Researcher: The target is an AlpA family phage regulatory protein from Betaproteobacteria, or possibly one domain of it. The site combines helices with arginine-rich loops, and the binder is a nanobody.

Target sequence: MEHKPIDFDKLSDDAFVREADLVRSRRRTAAAPVLPFSSPTLWRLVARRAFPQPHRLAGRITAWNVGEVRAWLRDTRSSDPRRCKAKGR

Starting nanobody: QVQLQESGGGLVQAGGSLRLSCAASGSISSDFVLTWYRQAPGKQREWVATMETGMPLDYASSVEGRFTLSRDNAKNTVYLQMNSLKPEDTAVYYCNLFQDVRFYWGQGTQVTVSS

How do they meet?

Modeller: Every structure and binding effect here is computed, not measured. Numbering is sequential along each chain, not by antibody convention. The binder's E52 and D58 form salt bridges with target R24, and its D31 with R44. Binder F98 rests against target F37, L45 and W72. Binder F103 lies against P36, W72 and T76, while its backbone hydrogen-bonds to T76 and S78.

Researcher: The first round is T50I/R102H, in CDR2 and CDR3. What happens?

Modeller: The predicted effect is strongly negative, with no reliable binding mode. Binder T50 originally leans on target R24, and binder R102 skims T76 and S78. Losing a hydroxyl beside a target charge could matter, as could shortening the arginine, but the two cannot be separated.

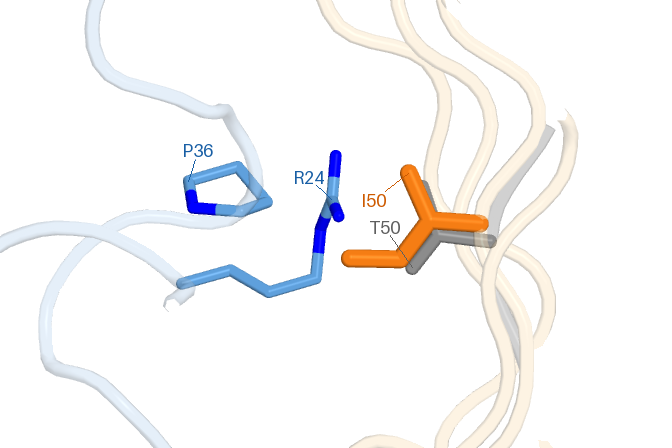
T50I near target R24 and P36, with the old side chain gray, the new one orange and target residues blue. Only one of the repeated predictions is pictured each time, with dashes for its possible hydrogen bonds; the description keeps to bonds found in a majority of the models.

Researcher: What about M55A/F98L, also in CDR2 and CDR3?

Modeller: It comes out behind, and the nanobody shifts in the prediction. L98 keeps target F37 and L45 but loses W72, and binder F103 loses its backbone bond to T76. Position 55 is marginal before and after. Leucine may underfill the hydrophobic patch, though it is not tested alone.

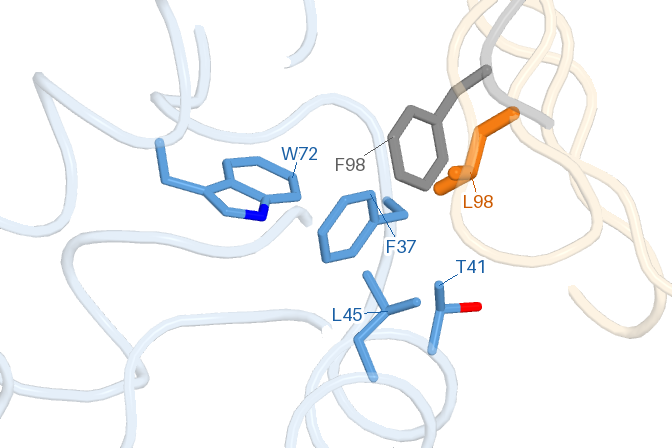
F98L with target F37, T41, L45 and W72.

Researcher: Next is D58G/F103Q/Y104Q.

Modeller: That is predicted to weaken binding greatly, leaving the complex unresolved. Glycine cannot make D58's salt bridge to target R24, and glutamines replace both the well-packed F103 and Y104, which only brushes target S78 and S79. No single mutation can be blamed.

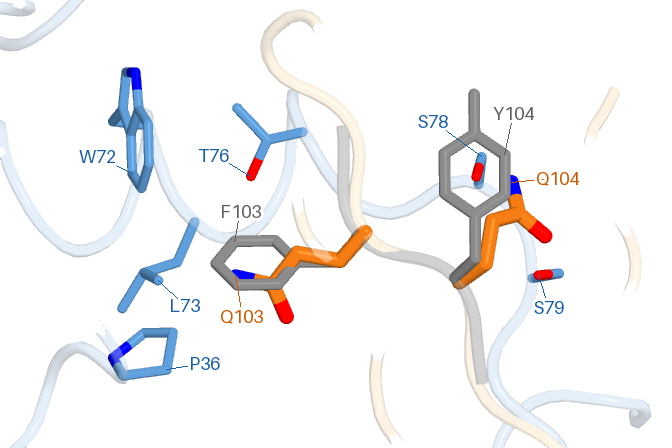
F103Q/Y104Q laid onto the earlier pose, with target P36, W72, L73, T76, S78 and S79.

Researcher: And F98Y by itself?

Modeller: It falls far behind, with no dependable placement predicted. Tyrosine adds only a hydroxyl to the ring that sits among target F37, L45 and W72. I infer that this greasy patch lacks either room or a partner for a polar tip.

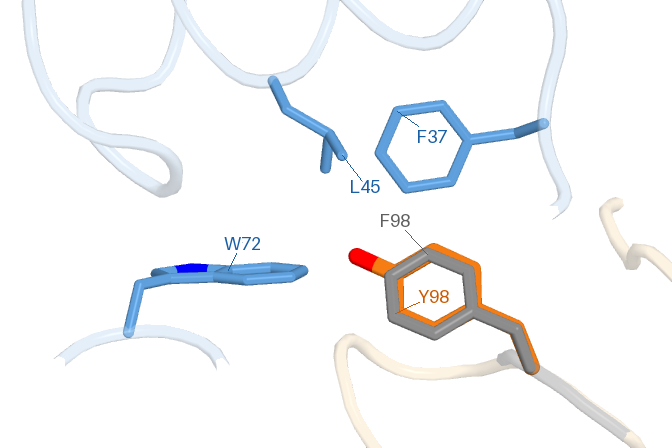
F98Y laid onto the earlier pose, with target F37, L45 and W72.

Researcher: How does T50H/P56A/D58E do, all within CDR2?

Modeller: The predicted effect is heavily negative, and the docking becomes uncertain. In the baseline, T50 and D58 both meet target R24, while P56 has no steady partner. A bulky histidine might crowd R24, or removing proline might loosen the loop.

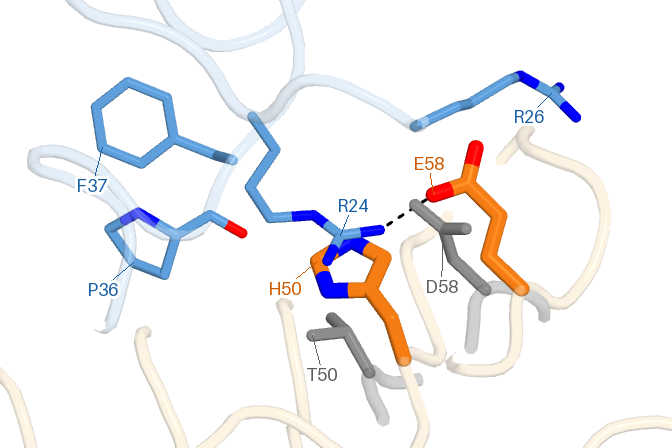
T50H/D58E with target R24, R26, P36 and F37.

Researcher: What does R102Y do?

Modeller: It is predicted to weaken binding sharply, and no convincing complex emerges. Binder R102 only grazes target T76 and S78, so the contacts don't explain this. Perhaps the position suits a flexible, positive side chain better than a ring.

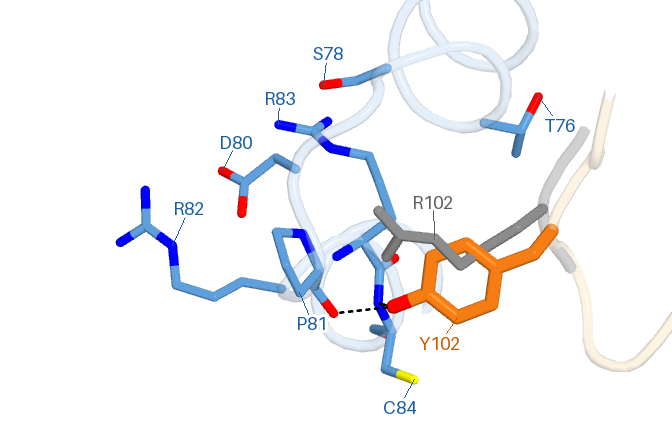
R102Y with target T76, S78 and the stretch from D80 to C84.

Researcher: Now its CDR3 neighbour, with V101A.

Modeller: That comes out far behind in the prediction, without a settled orientation. Binder V101 touches target A50, and alanine removes both of its methyl branches. This modest hydrophobic contact may matter more than it appears to.

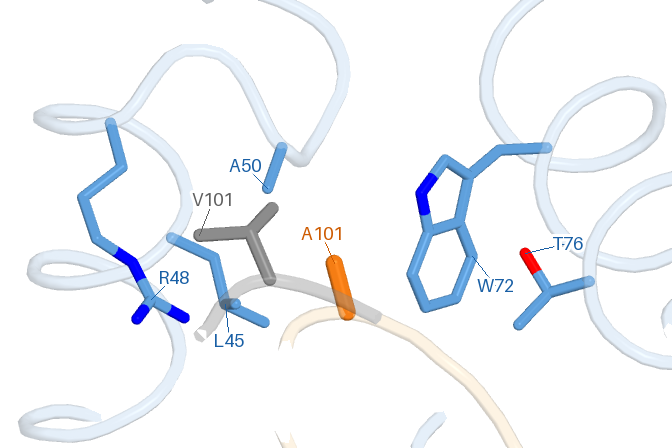
V101A with target L45, R48, A50, W72 and T76.

Researcher: What about P56D in CDR2?

Modeller: The predicted effect is about neutral. Neither proline nor aspartate holds a steady contact there. Binder D58 gains a salt bridge with target R26, while binder W47 loses A32, for no clear net benefit. The starting design remains the baseline.

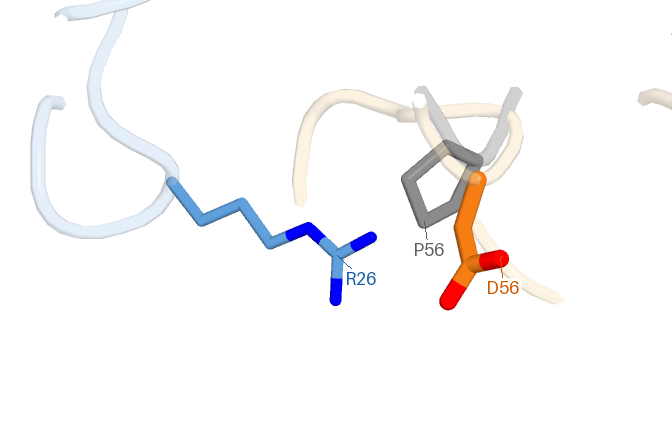
P56D with target R26.

Researcher: The next round is E52D/D58S/Y104D.

Modeller: It is predicted to weaken binding severely, with no trustworthy pose. Binder E52 originally pairs with target R24, touches F37 and hydrogen-bonds to S38 and T41. The shorter aspartate may not span that network, and serine at 58 removes another charge beside R24. Y104D adds a further unknown.

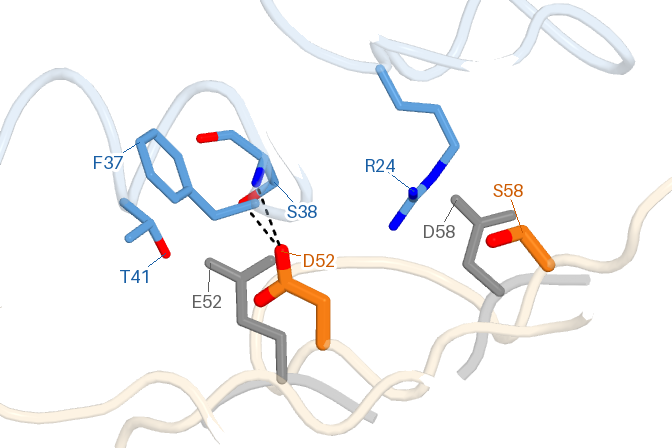
E52D/D58S with target R24, F37, S38 and T41.

Researcher: How about M55L/V101I?

Modeller: The predicted effect is negative. Binder I101 meets target A50 just as valine does. Position 55 goes from brushing target S38 and P40 to brushing R24 and S38. These small differences don't account for the loss.

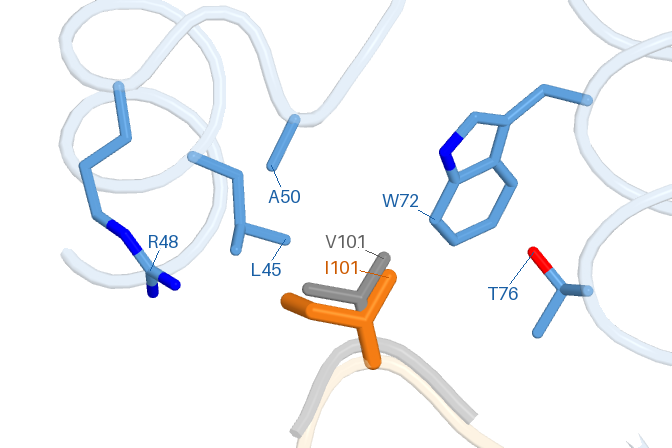
V101I with target L45, R48, A50, W72 and T76.

Researcher: And D58E/F103S?

Modeller: This pair comes out ahead in the prediction and becomes the baseline. E58 keeps the salt bridge to target R24. S103 gives up the ring's packing but retains the backbone-to-backbone bonds with T76 and S78, so those need no aromatic side chain. Binder F98 now reaches P36 as V33 leaves it, while binder E46 gains A30 and Y104 settles against S78. Neither mutation can take the credit alone.

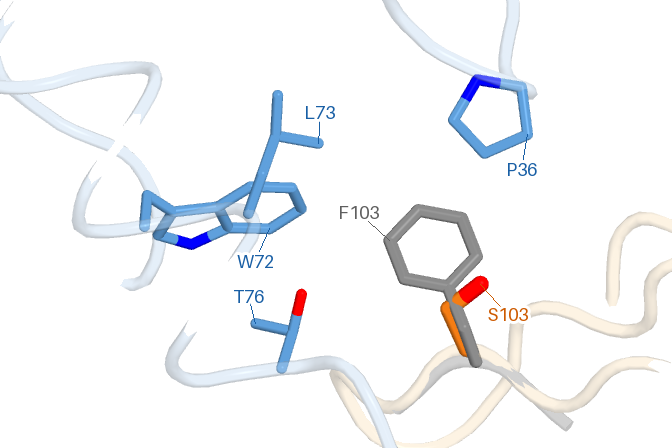
F103S with target P36, W72, L73 and T76.

Researcher: From there, what does F98Y/R102V/S103M give?

Modeller: A large negative effect is predicted, with the nanobody's position left in doubt. Tyrosine again brings a hydroxyl to the patch of target P36, F37, L45 and W72. Its earlier result makes it a likely cause, though valine at the lightly engaged 102 and methionine at the backbone-bonded 103 may contribute.

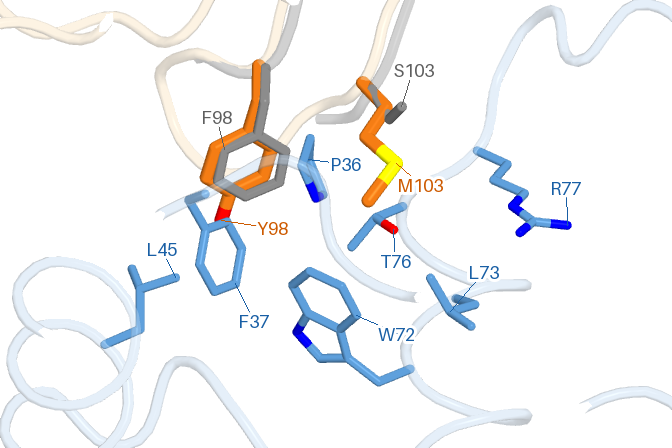
F98Y/S103M with target P36, F37, L45, W72, L73, T76 and R77.

Researcher: Next comes M55G/E58D/V101I.

Modeller: It lands far behind, and the prediction finds no credible arrangement. In the baseline, M55 skims target S38 and P40, E58 pairs with R24, and V101 touches A50 and W72. Glycine could make CDR2 too flexible, and aspartate shortens the acid's reach, but the cause stays open.

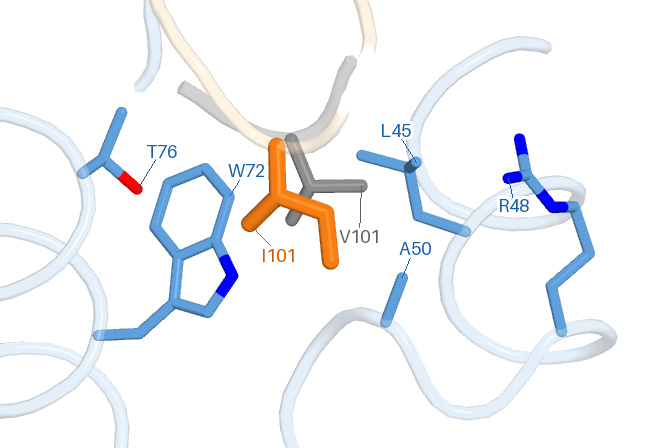
V101I beside target L45, R48, A50, W72 and T76.

Researcher: What about D31F in CDR1, as part of D31F/V101I/R102K?

Modeller: The trio is predicted to strengthen binding and is carried forward. Binder D31, by now only grazing target R44, gives way to a ring that lies against T41. I101 adds L45 to A50 and W72. K102 turns a faint contact into packing with T76 and a hydrogen bond to the backbone of D75. Binder S61 also gains a backbone bond with R28. The fit looks fuller, but since V101I also appears in two losing variants, I cannot credit it individually.

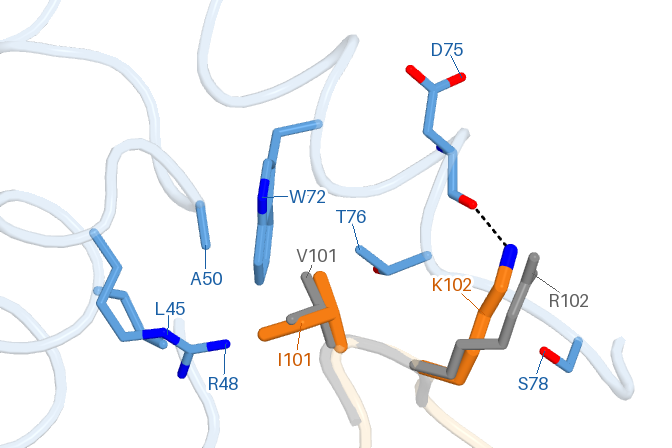
V101I/R102K with target L45, R48, A50, W72, D75, T76 and S78.

Researcher: How does F98V/S103G fare?

Modeller: Its predicted effect is strongly negative, and the binding mode is unclear. Valine is probably too small to cover target P36, F37, L45 and W72 as F98 does. Glycine can still make the backbone bonds of S103, but may loosen that segment.

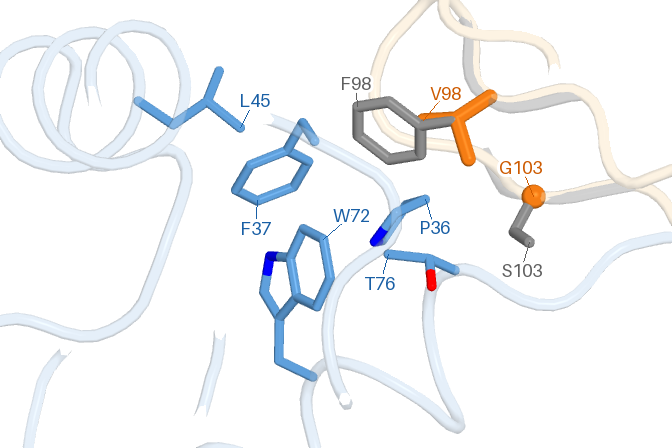
F98V/S103G laid onto the earlier pose, with target P36, F37, L45, W72 and T76.

Researcher: And F31W/Y104R?

Modeller: That comes out far behind in the prediction. W31 still meets target T41, but R104 loses tyrosine's packing with S78 and merely brushes S79. Binder W47 and S61 both let go of R28, and E52 loses its packing with S38. Extra bulk or charge may unsettle the wider interface.

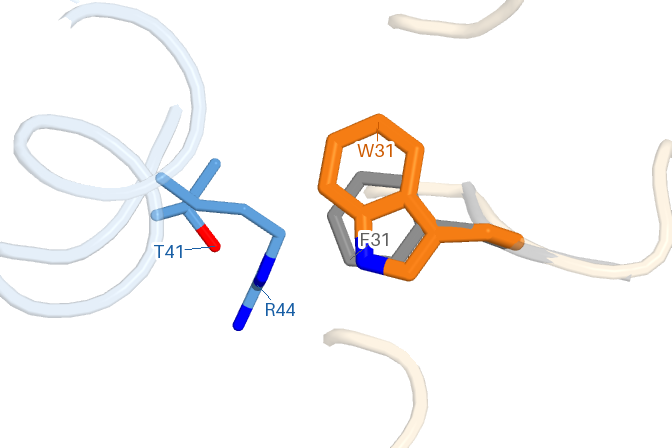
F31W with target T41 and R44.

Researcher: What happens with V33I/I101D?

Modeller: It is predicted to weaken binding drastically, with no well-defined complex. Binder V33 in CDR1 touches target F37, where isoleucine might crowd. Aspartate puts a charge where I101 meets the nonpolar L45, A50 and W72, which seems the likelier problem.

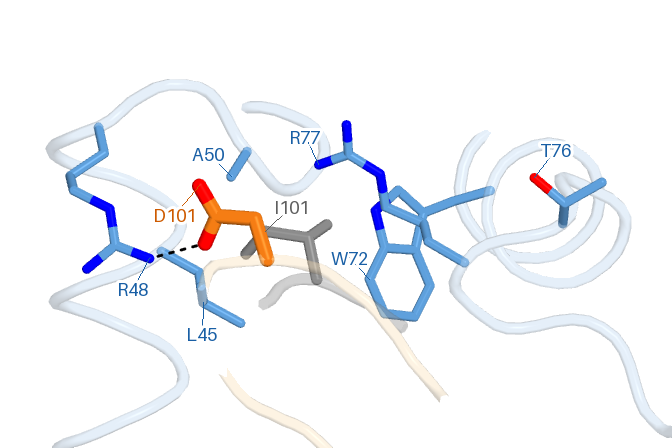
I101D with target L45, R48, A50, W72, T76 and R77.

Researcher: Next is F31L/E58D/F98L.

Modeller: The predicted effect is very negative, and the nanobody moves. L98 retains only target F37, and L31 trades T41 for a glancing touch on R44. D58 still touches R24, but its salt bridge moves to R28. Binder D100 gains a salt bridge with R48, while framework residues Y37, E46 and W47 lose loop contacts. As before, leucine at 98 accompanies a shift and the loss of W72.

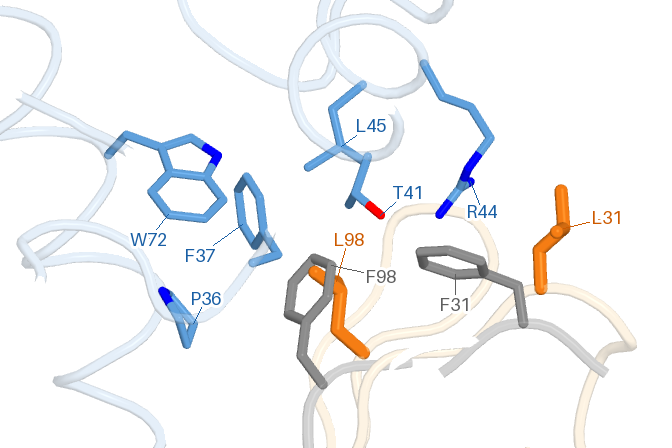
F98L/F31L with target P36, F37, T41, R44, L45 and W72.

Researcher: And S103R by itself?

Modeller: It comes out ahead in the prediction and becomes the baseline. R103 keeps the backbone bonds to target T76 and S78, lies along P36, L73 and T76, and hydrogen-bonds to T76 and the backbones of L73 and R89. Binder R45 and Y94 pick up target K87, while I101 loses L45. Arginine's long stem and polar tip apparently outweigh the nearby positive charge of target R77.

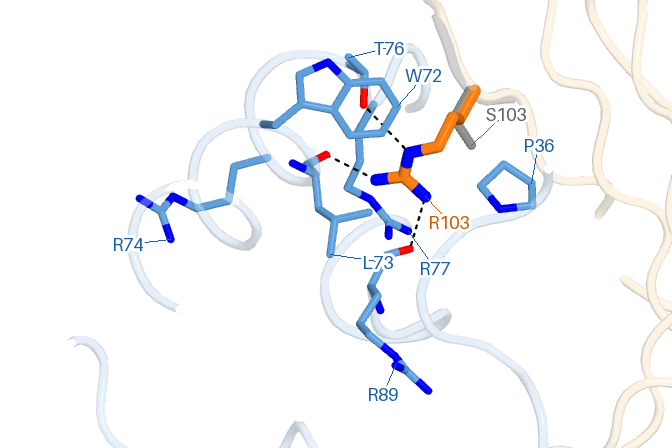
S103R with target P36, W72, L73, R74, T76, R77 and R89.

Researcher: Which design is best overall?

Modeller: That last one, D31F/D58E/V101I/R102K/F103R relative to the start. It comes out far ahead of the starting design, with a confidently predicted interface.

Final nanobody: QVQLQESGGGLVQAGGSLRLSCAASGSISSFFVLTWYRQAPGKQREWVATMETGMPLEYASSVEGRFTLSRDNAKNTVYLQMNSLKPEDTAVYYCNLFQDIKRYWGQGTQVTVSS

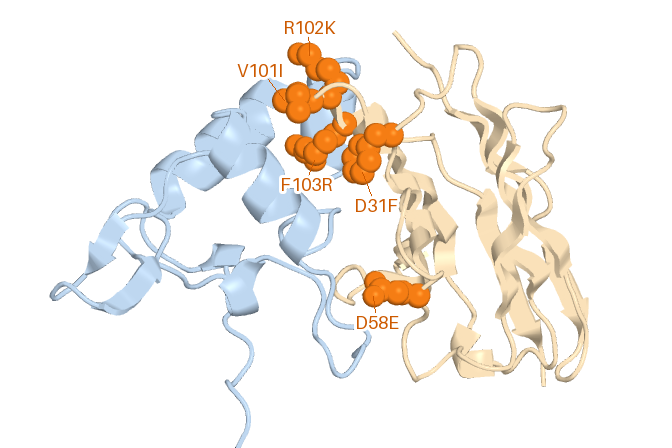
The final complex, with the target pale blue, the binder pale orange and side chains that differ from the start as orange spheres.

Researcher: So what does this target want from a binder?

Modeller: The predictions favor phenylalanine at binder 98, covering target P36, F37, L45 and W72, with a branched hydrophobic residue at 101 beside A50. They favor backbone pairing from 103 to target T76 and S78, with arginine adding packing and hydrogen bonds. Around target R24, the best design keeps binder T50 and glutamates at 52 and 58, while framework W47 lies along the same loop. F31 and K102 fit well, though their support comes from a combined change.

The clearest things to avoid are tyrosine at 98 or 102 and alanine at 101. Combined mutations also argue against shrinking 98, putting a charge at 101, shortening E52 or removing the acid at 58. Although the target is rich in arginine, the predictions favor placing acids where they have a specific partner and keeping the contact with its hydrophobic patch nonpolar.